Researcher: The target is UPF0349 protein N288_20950 from Bacillales: MIQPIIEFCISNLASGAQKALEILEKDPDLDVIEYGCLGYCGKCASSLYALVNGEVVTGETPEELVENIYQFLDENPMF

The starting nanobody, numbered sequentially along its chain, is: QLQLVESGGGLVQPGGSLRLSCEASGFTLSDYANGWYRQAPGKQRELVAFIYTFGRTRYADSVKGRFTISRDNAKNTVYLQMNSLRPEDTAIYYCATSRSVLALLRGAADYWGKGTPVTVSS

Modelled complex:
Amino acid sequence: MIQPIIEFCISNLASGAQKALEILEKDPDLDVIEYGCLGYCGKCASSLYALVNGEVVTGETPEELVENIYQFLDENPMF
Amino acid sequence: QLQLVESGGGLVQPGGSLRLSCEASGFTLSDYANGWYRQAPGKQRELVAFIYTFGRTRYADSVKGRFTISRDNAKNTVYLQMNSLRPEDTAIYYCATSRSVLALLRGAADYWGKGTPVTVSS
Repeated sequence: MIQPIIEFCISNLASGAQKALEILEKDPDLDVIEYGCLGYCGKCASSLYALVNGEVVTGETPEELVENIYQFLDENPMF
Repeated sequence: QLQLVESGGGLVQPGGSLRLSCEASGFTLSDYANGWYRQAPGKQRELVAFIYTFGRTRYADSVKGRFTISRDNAKNTVYLQMNSLRPEDTAIYYCATSRSVLALLRGAADYWGKGTPVTVSS
């Protein structure tokens, strides 16, 4: 199976998403990557977010973001 | 050695309650996602309840409002409180843990207990 790719914007990490990245990095089935800017500046200002296989997933807290990421992956299997 | 040991199963009447316990030895449960599975004779093993490392929980629709998963990090133990038990809850209940959340949601784990039987019968 292809490993899901989770992408974080460095600005959003600095604004509060860092804990979500740290939780997800411990999961051996995920490929967690950070970039300087993902082009979603409005999302950085209003919520925590990541791209999950290119799709935006948001959360109000780092824990909610992680839960929503796993919900998205569970509902959208990669095969 | 690394192991999970379940306890608390038994025979109970419909409408009754049981609390299952799963104690880990040799590793720290809170570093892992934890789940309870059950398998009735002739059926596939199914996820009943799941707790993330950060404490949020998920439940199968068939047990929502009746079962509660919790974890006591000081005792290195995860619990399943089962209320309003029904005959269809009869199964062997297994504790499982994984660093991979997707694996655990799909029925695989790094460690499995050997199971504790629960029978709900008049």

Modeller: Every structure and binding outcome here is computed rather than measured.

Researcher: Judge the nanobody's R56Y variant: does predicted binding drop?

Modeller: No, it holds steady, and the start remains the incumbent. In CDR2, R56 forms a salt bridge with target E67 and lies against E64. Tyrosine instead packs against E63 and E67, so the bridge appears replaceable.

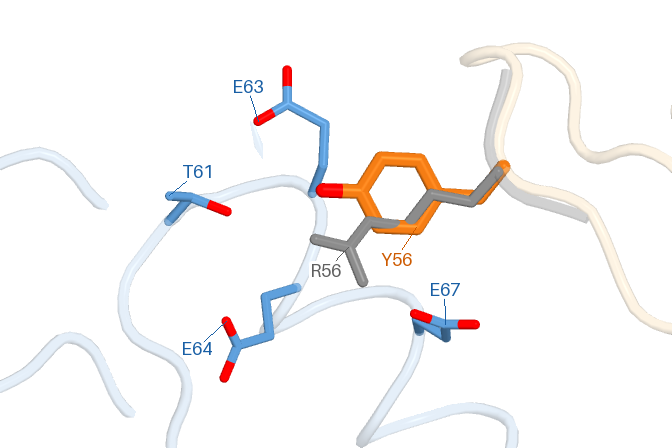
R56Y near target T61, E63, E64 and E67, with the old side chain gray, the new one orange and target residues blue. The close-ups each come from a single predicted structure, whose polar contacts are dashed; only those that persist from model to model count as bonds in the text.

Researcher: Say what V101Y with L105E does to the interaction.

Modeller: The pair is predicted to loosen it greatly. In CDR3, V101 touches target Y70 and hydrogen-bonds to D27 through its backbone, while L105 rests on target D74. The variant cannot be placed reliably; crowding at 101 and repulsion between acids are both plausible.

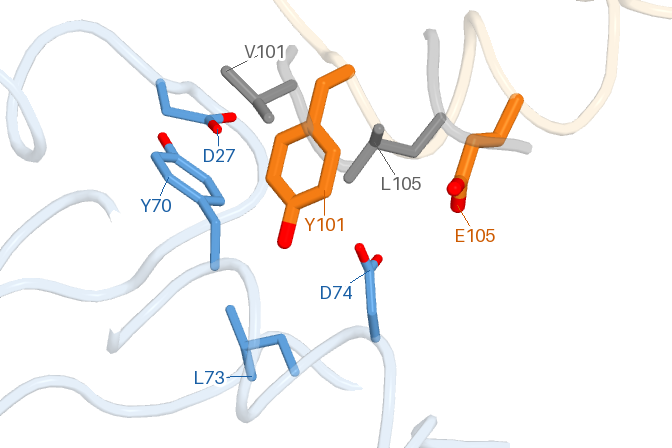
V101Y and L105E with target D27, Y70, L73 and D74.

Researcher: How should T57I with R106G rank against the incumbent?

Modeller: Below it in predicted binding, with no dependable pose. T57 only grazes target E67, and R106 brushes target L73 and P77, so the contacts do not explain the loss.

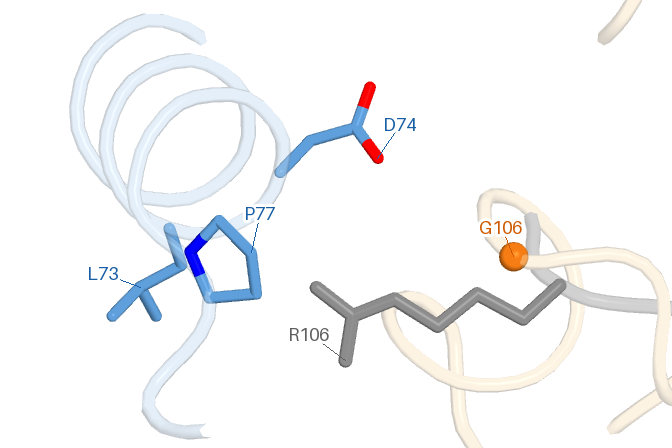
R106G with target L73, D74 and P77.

Researcher: Judge Y52F with L105R: does binding drop?

Modeller: Yes, it is predicted to drop sharply. Binder Y52 lies against target E67 and Y70, and L105 against D74. Removing a hydroxyl and swapping leucine for a long, charged chain leaves the pose uncertain, and this round cannot separate their effects.

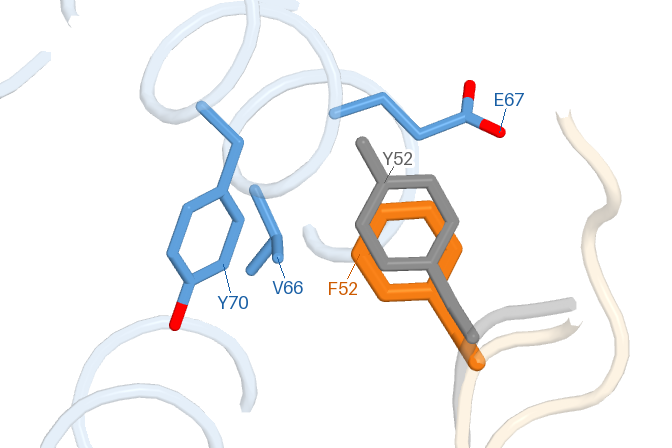
Y52F with target V66, E67 and Y70.

Researcher: What do F54H and S100R do to the interaction?

Modeller: They loosen it in the prediction. F54 sits on target I23, E63 and V66, while S100 touches target P28 and hydrogen-bonds to D29. No convincing pose emerges, but histidine may be too polar for that partly hydrophobic patch, or arginine too large for serine's place.

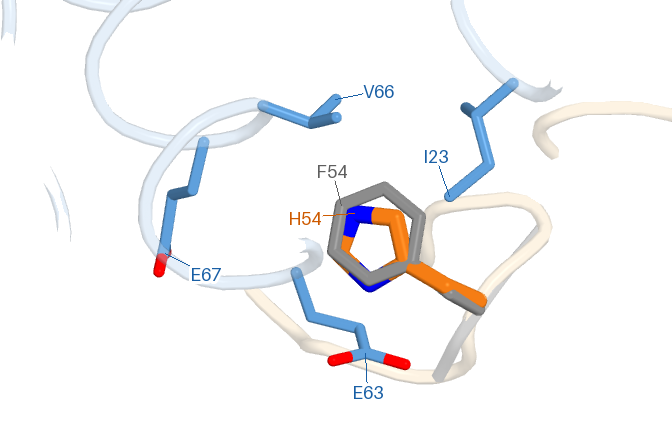
F54H laid onto the earlier design's pose, with target I23, E63, V66 and E67.

Researcher: Where does A108R rank against the incumbent?

Modeller: Above it in predicted binding, so it becomes the incumbent. Alanine makes no lasting contact, whereas arginine reaches from CDR3 to form a salt bridge with target D29, the likely source of the gain. Binder S100 also adds a hydrogen bond to target D27 and packing on D29, while L102 trades target Y70 and L73 for P4.

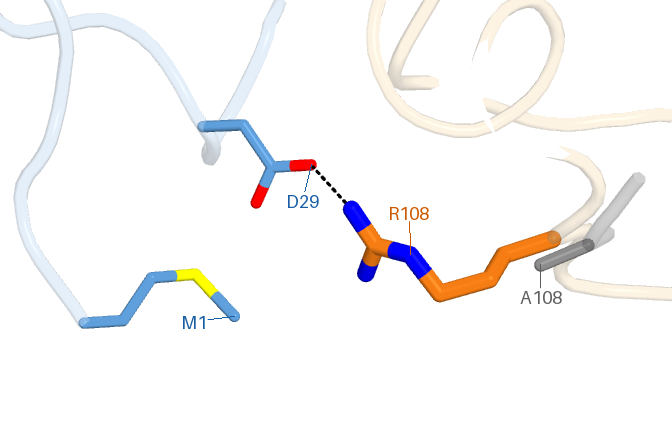
A108R with target M1 and D29.

Researcher: Judge Y52R with L102K: does binding drop?

Modeller: Yes, predicted binding falls steeply. Y52 packs against target E67 and Y70, and L102 against P4 and D29. Flexible, charged chains may replace that packing poorly despite the nearby acids, though the variant's placement is unresolved.

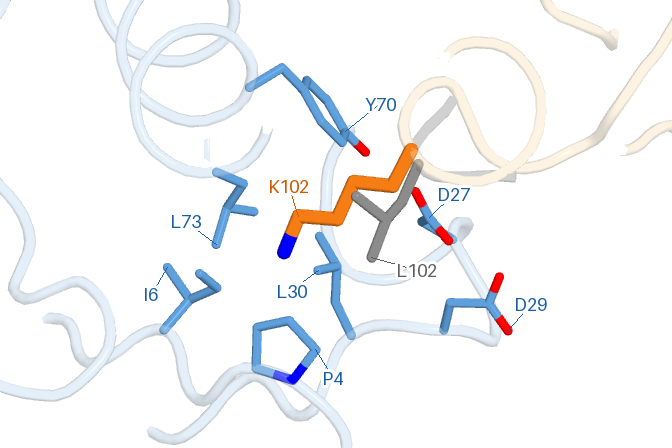
L102K laid onto the earlier design's pose, with target P4, I6, D27, D29, L30, Y70 and L73.

Researcher: Say what T57S with R106H does to the interaction.

Modeller: Nothing notable; the predicted interaction holds and the incumbent stays. Position 57 loses a glancing contact with target E67. In this incumbent, R106 forms a salt bridge with target D74 and a hydrogen bond to the L73 backbone. Histidine keeps neither, suggesting both are dispensable.

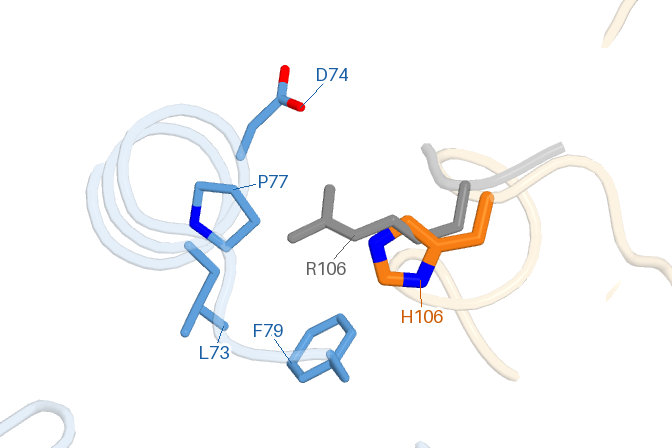
R106H with target L73, D74, P77 and F79.

Researcher: How should Y52F with R108A be ranked?

Modeller: Below the incumbent in modelled binding. F52 keeps tyrosine's packing on target E67 and Y70, but A108 gives up the salt bridge to target D29, and binder S100 stops packing there. Undoing the earlier gain could explain this without any cost from the missing hydroxyl.

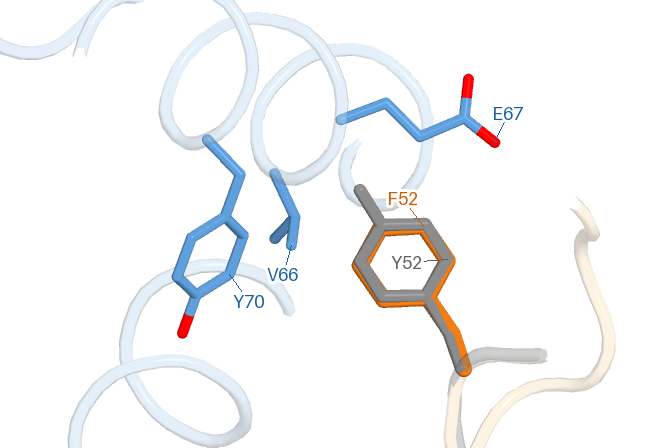
Y52F with target V66, E67 and Y70.

Researcher: Judge R58K with R106F: does binding drop?

Modeller: Yes, the predicted drop is large, and the pose is unreliable. Both arginines form salt bridges with target D74, and R58 also hydrogen-bonds to target Q71. Since position 106 tolerates histidine, I suspect lysine cannot reproduce the reach and hydrogen bonding of R58, although F106 may contribute.

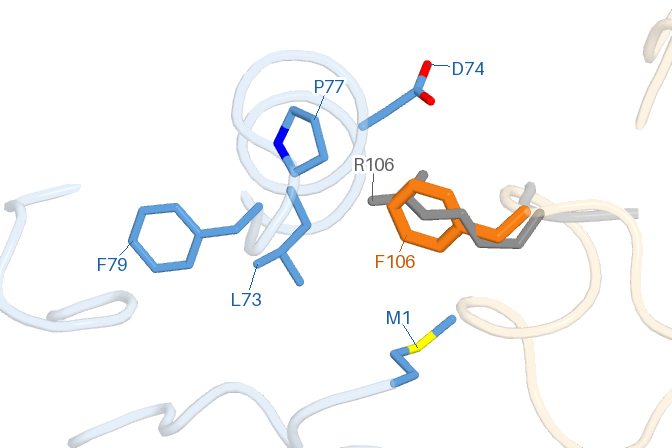
R106F with target M1, L73, D74, P77 and F79.

Researcher: What does L105E alone do to the interaction?

Modeller: It loosens the modelled interaction. Glutamate lies against target D74 as leucine does, but now two negative charges sit together. Repulsion is the likely cost, even though binder L102 regains contact with target L73.

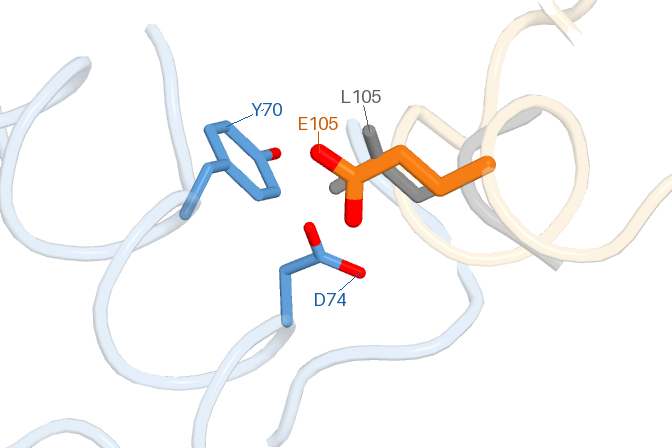
L105E with target Y70 and D74.

Researcher: Where does R58H with A103H rank?

Modeller: Below the incumbent, by prediction. The shorter H58 loses target Q71 and D74. H103 gains a hydrogen bond to target D29, but CDR3 contacts shift, and V101 loses its backbone bond to target D27. Either change could be responsible.

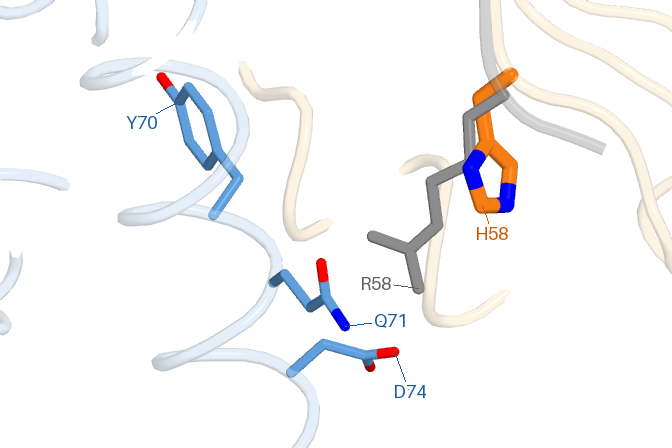
R58H with target Y70, Q71 and D74.

Researcher: Judge Y52F with L105R again, now alongside R108: does binding drop?

Modeller: Yes, it is expected to drop. The packing of Y52 on target E67 and Y70, and of L105 on D74, gives way to an uncertain pose. Because F52 keeps its contacts in the R108A round, L105R is the likelier culprit, despite offering D74 an opposite charge.

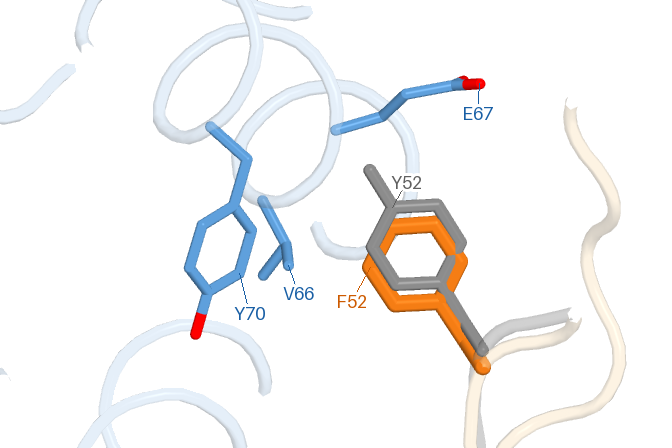
Y52F with target V66, E67 and Y70.

Researcher: Say what R56S with V101L does to the interaction.

Modeller: It tightens the predicted interaction, and both edits enter the incumbent. Serine replaces the salt bridge to target E67 with a hydrogen bond, while L101 keeps valine's contacts. Binder L102 gains a backbone bond to target D27 and packing on L73, though L105 leaves target D74. CDR3 may settle better, but neither edit can take sole credit.

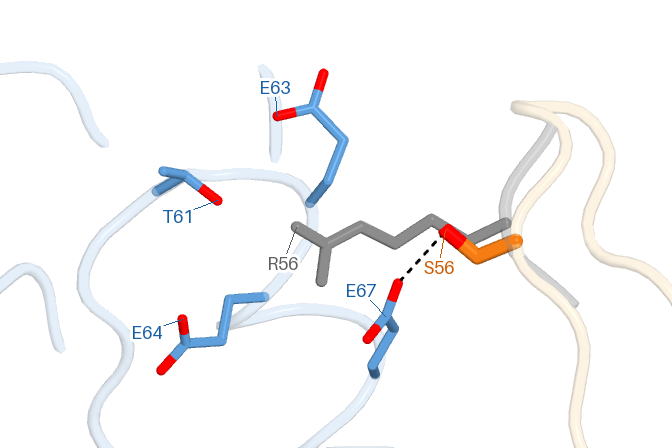
R56S with target T61, E63, E64 and E67.

Researcher: How should L101V with L102Y rank against that incumbent?

Modeller: Above it in predicted binding, and both edits carry forward. Restored V101 still contacts target D27 and Y70. Y102 keeps leucine's contacts with target P4, D27, D29 and L73 and adds L30, so the larger ring plausibly fills this site better. Binder L105 also returns to target D74, and R108 picks up target M1.

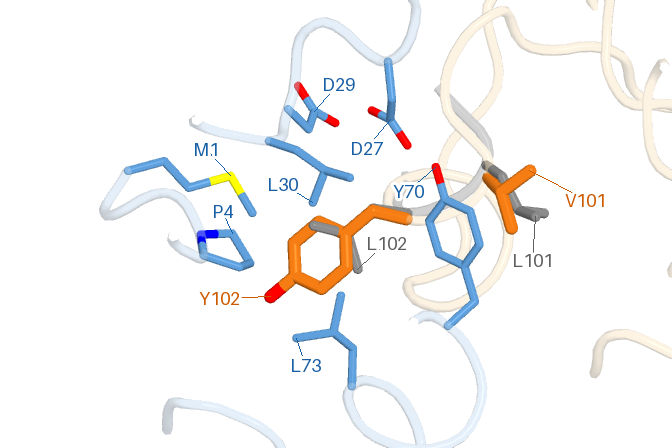
L102Y and L101V with target M1, P4, D27, D29, L30, Y70 and L73.

Researcher: Judge F54Y with V101Y: does binding drop?

Modeller: Yes, computed binding drops heavily, with no trustworthy pose. F54 nestles against target I23, E63, V66 and E67, where an added hydroxyl may fit badly. Both variants containing V101Y fare very poorly, hinting at limited room beside target Y70, but neither isolates it.

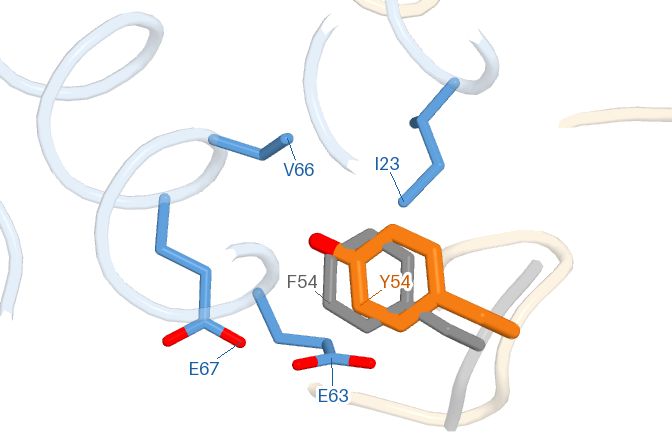
F54Y with target I23, E63, V66 and E67.

Researcher: What do Y52V and R58G do to the interaction?

Modeller: They are predicted to loosen it severely. Valine removes the ring that meets target E67 and Y70, and glycine removes the side chain that holds target Q71 and D74. Losing two CDR2 supports together may be why no clear pose remains.

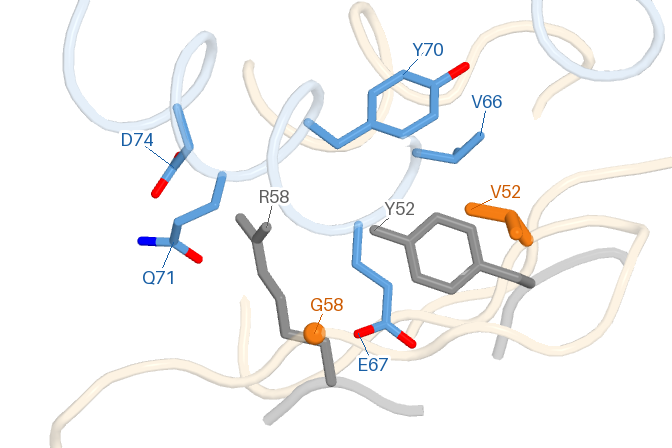
R58G and Y52V with target V66, E67, Y70, Q71 and D74.

Researcher: Where does R99D with R106F rank?

Modeller: Below the incumbent in predicted binding. Both arginines only skim the target here. D99 packs against target P28, and F106 against P77 and F79, while binder S100 loses its packing on target D29. Removing two positive charges and adding an acid near this acidic surface may outweigh the new contacts.

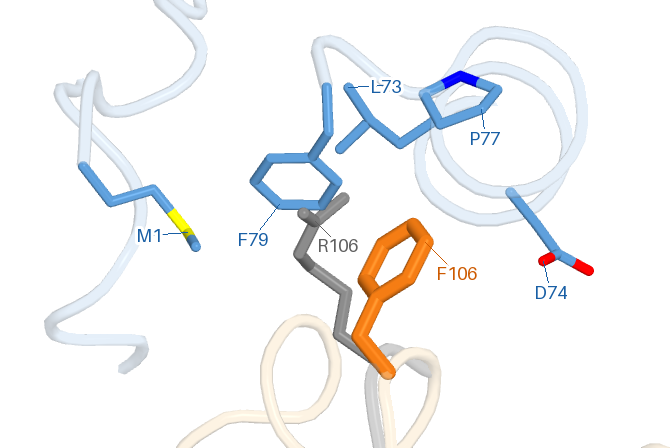
R106F with target M1, L73, D74, P77 and F79.

Researcher: Judge R58I with L105N: does binding drop?

Modeller: Yes, by a wide predicted margin. I58 loses target Q71 and D74, and N105 hydrogen-bonds to D74 but gives up leucine's packing on target Y70. Binder R106 regains its salt bridge to D74, which apparently cannot compensate.

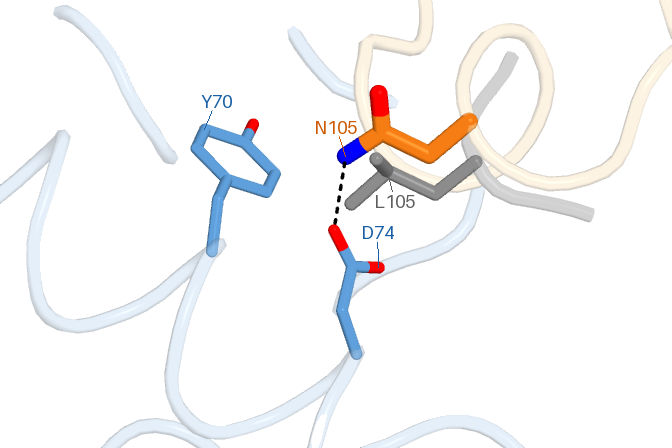
L105N with target Y70 and D74.

Researcher: Which design is best overall?

Modeller: The one carrying R56S, L102Y and A108R. It is predicted to bind far better than the start, with moderate confidence in its interface: QLQLVESGGGLVQPGGSLRLSCEASGFTLSDYANGWYRQAPGKQRELVAFIYTFGSTRYADSVKGRFTISRDNAKNTVYLQMNSLRPEDTAIYYCATSRSVYALLRGRADYWGKGTPVTVSS

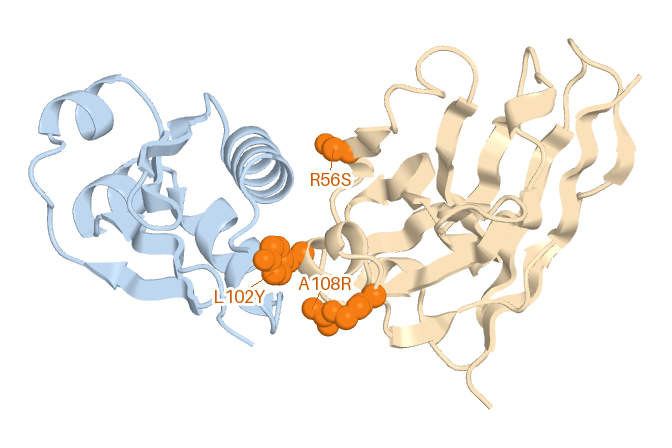
The final complex, with the target pale blue, the binder pale orange and side chains differing from the start as orange spheres.

Researcher: What does this target want from a binder?

Modeller: The predictions favor aromatic packing combined with well-placed partners for its acids. In CDR2, that means rings at 52 and 54 against target I23, V66, E67 and Y70, and arginine at 58 reaching target Q71 and D74. Position 56 is more permissive, with serine in the best design.

In CDR3, they favor serine at 100 bonding to target D27 and D29, valine or leucine at 101, tyrosine at 102 against target P4, L30 and L73, leucine at 105, and arginine at 108 paired with target D29.

They disfavor glutamate at 105 and, on evidence from paired edits only, tyrosine at 101, losing the ring at 52, or replacing F54 or R58. Positive charge needs the right position: it improves predicted binding at 108, while variants adding it at 52, 100, 102 or 105 all rank lower.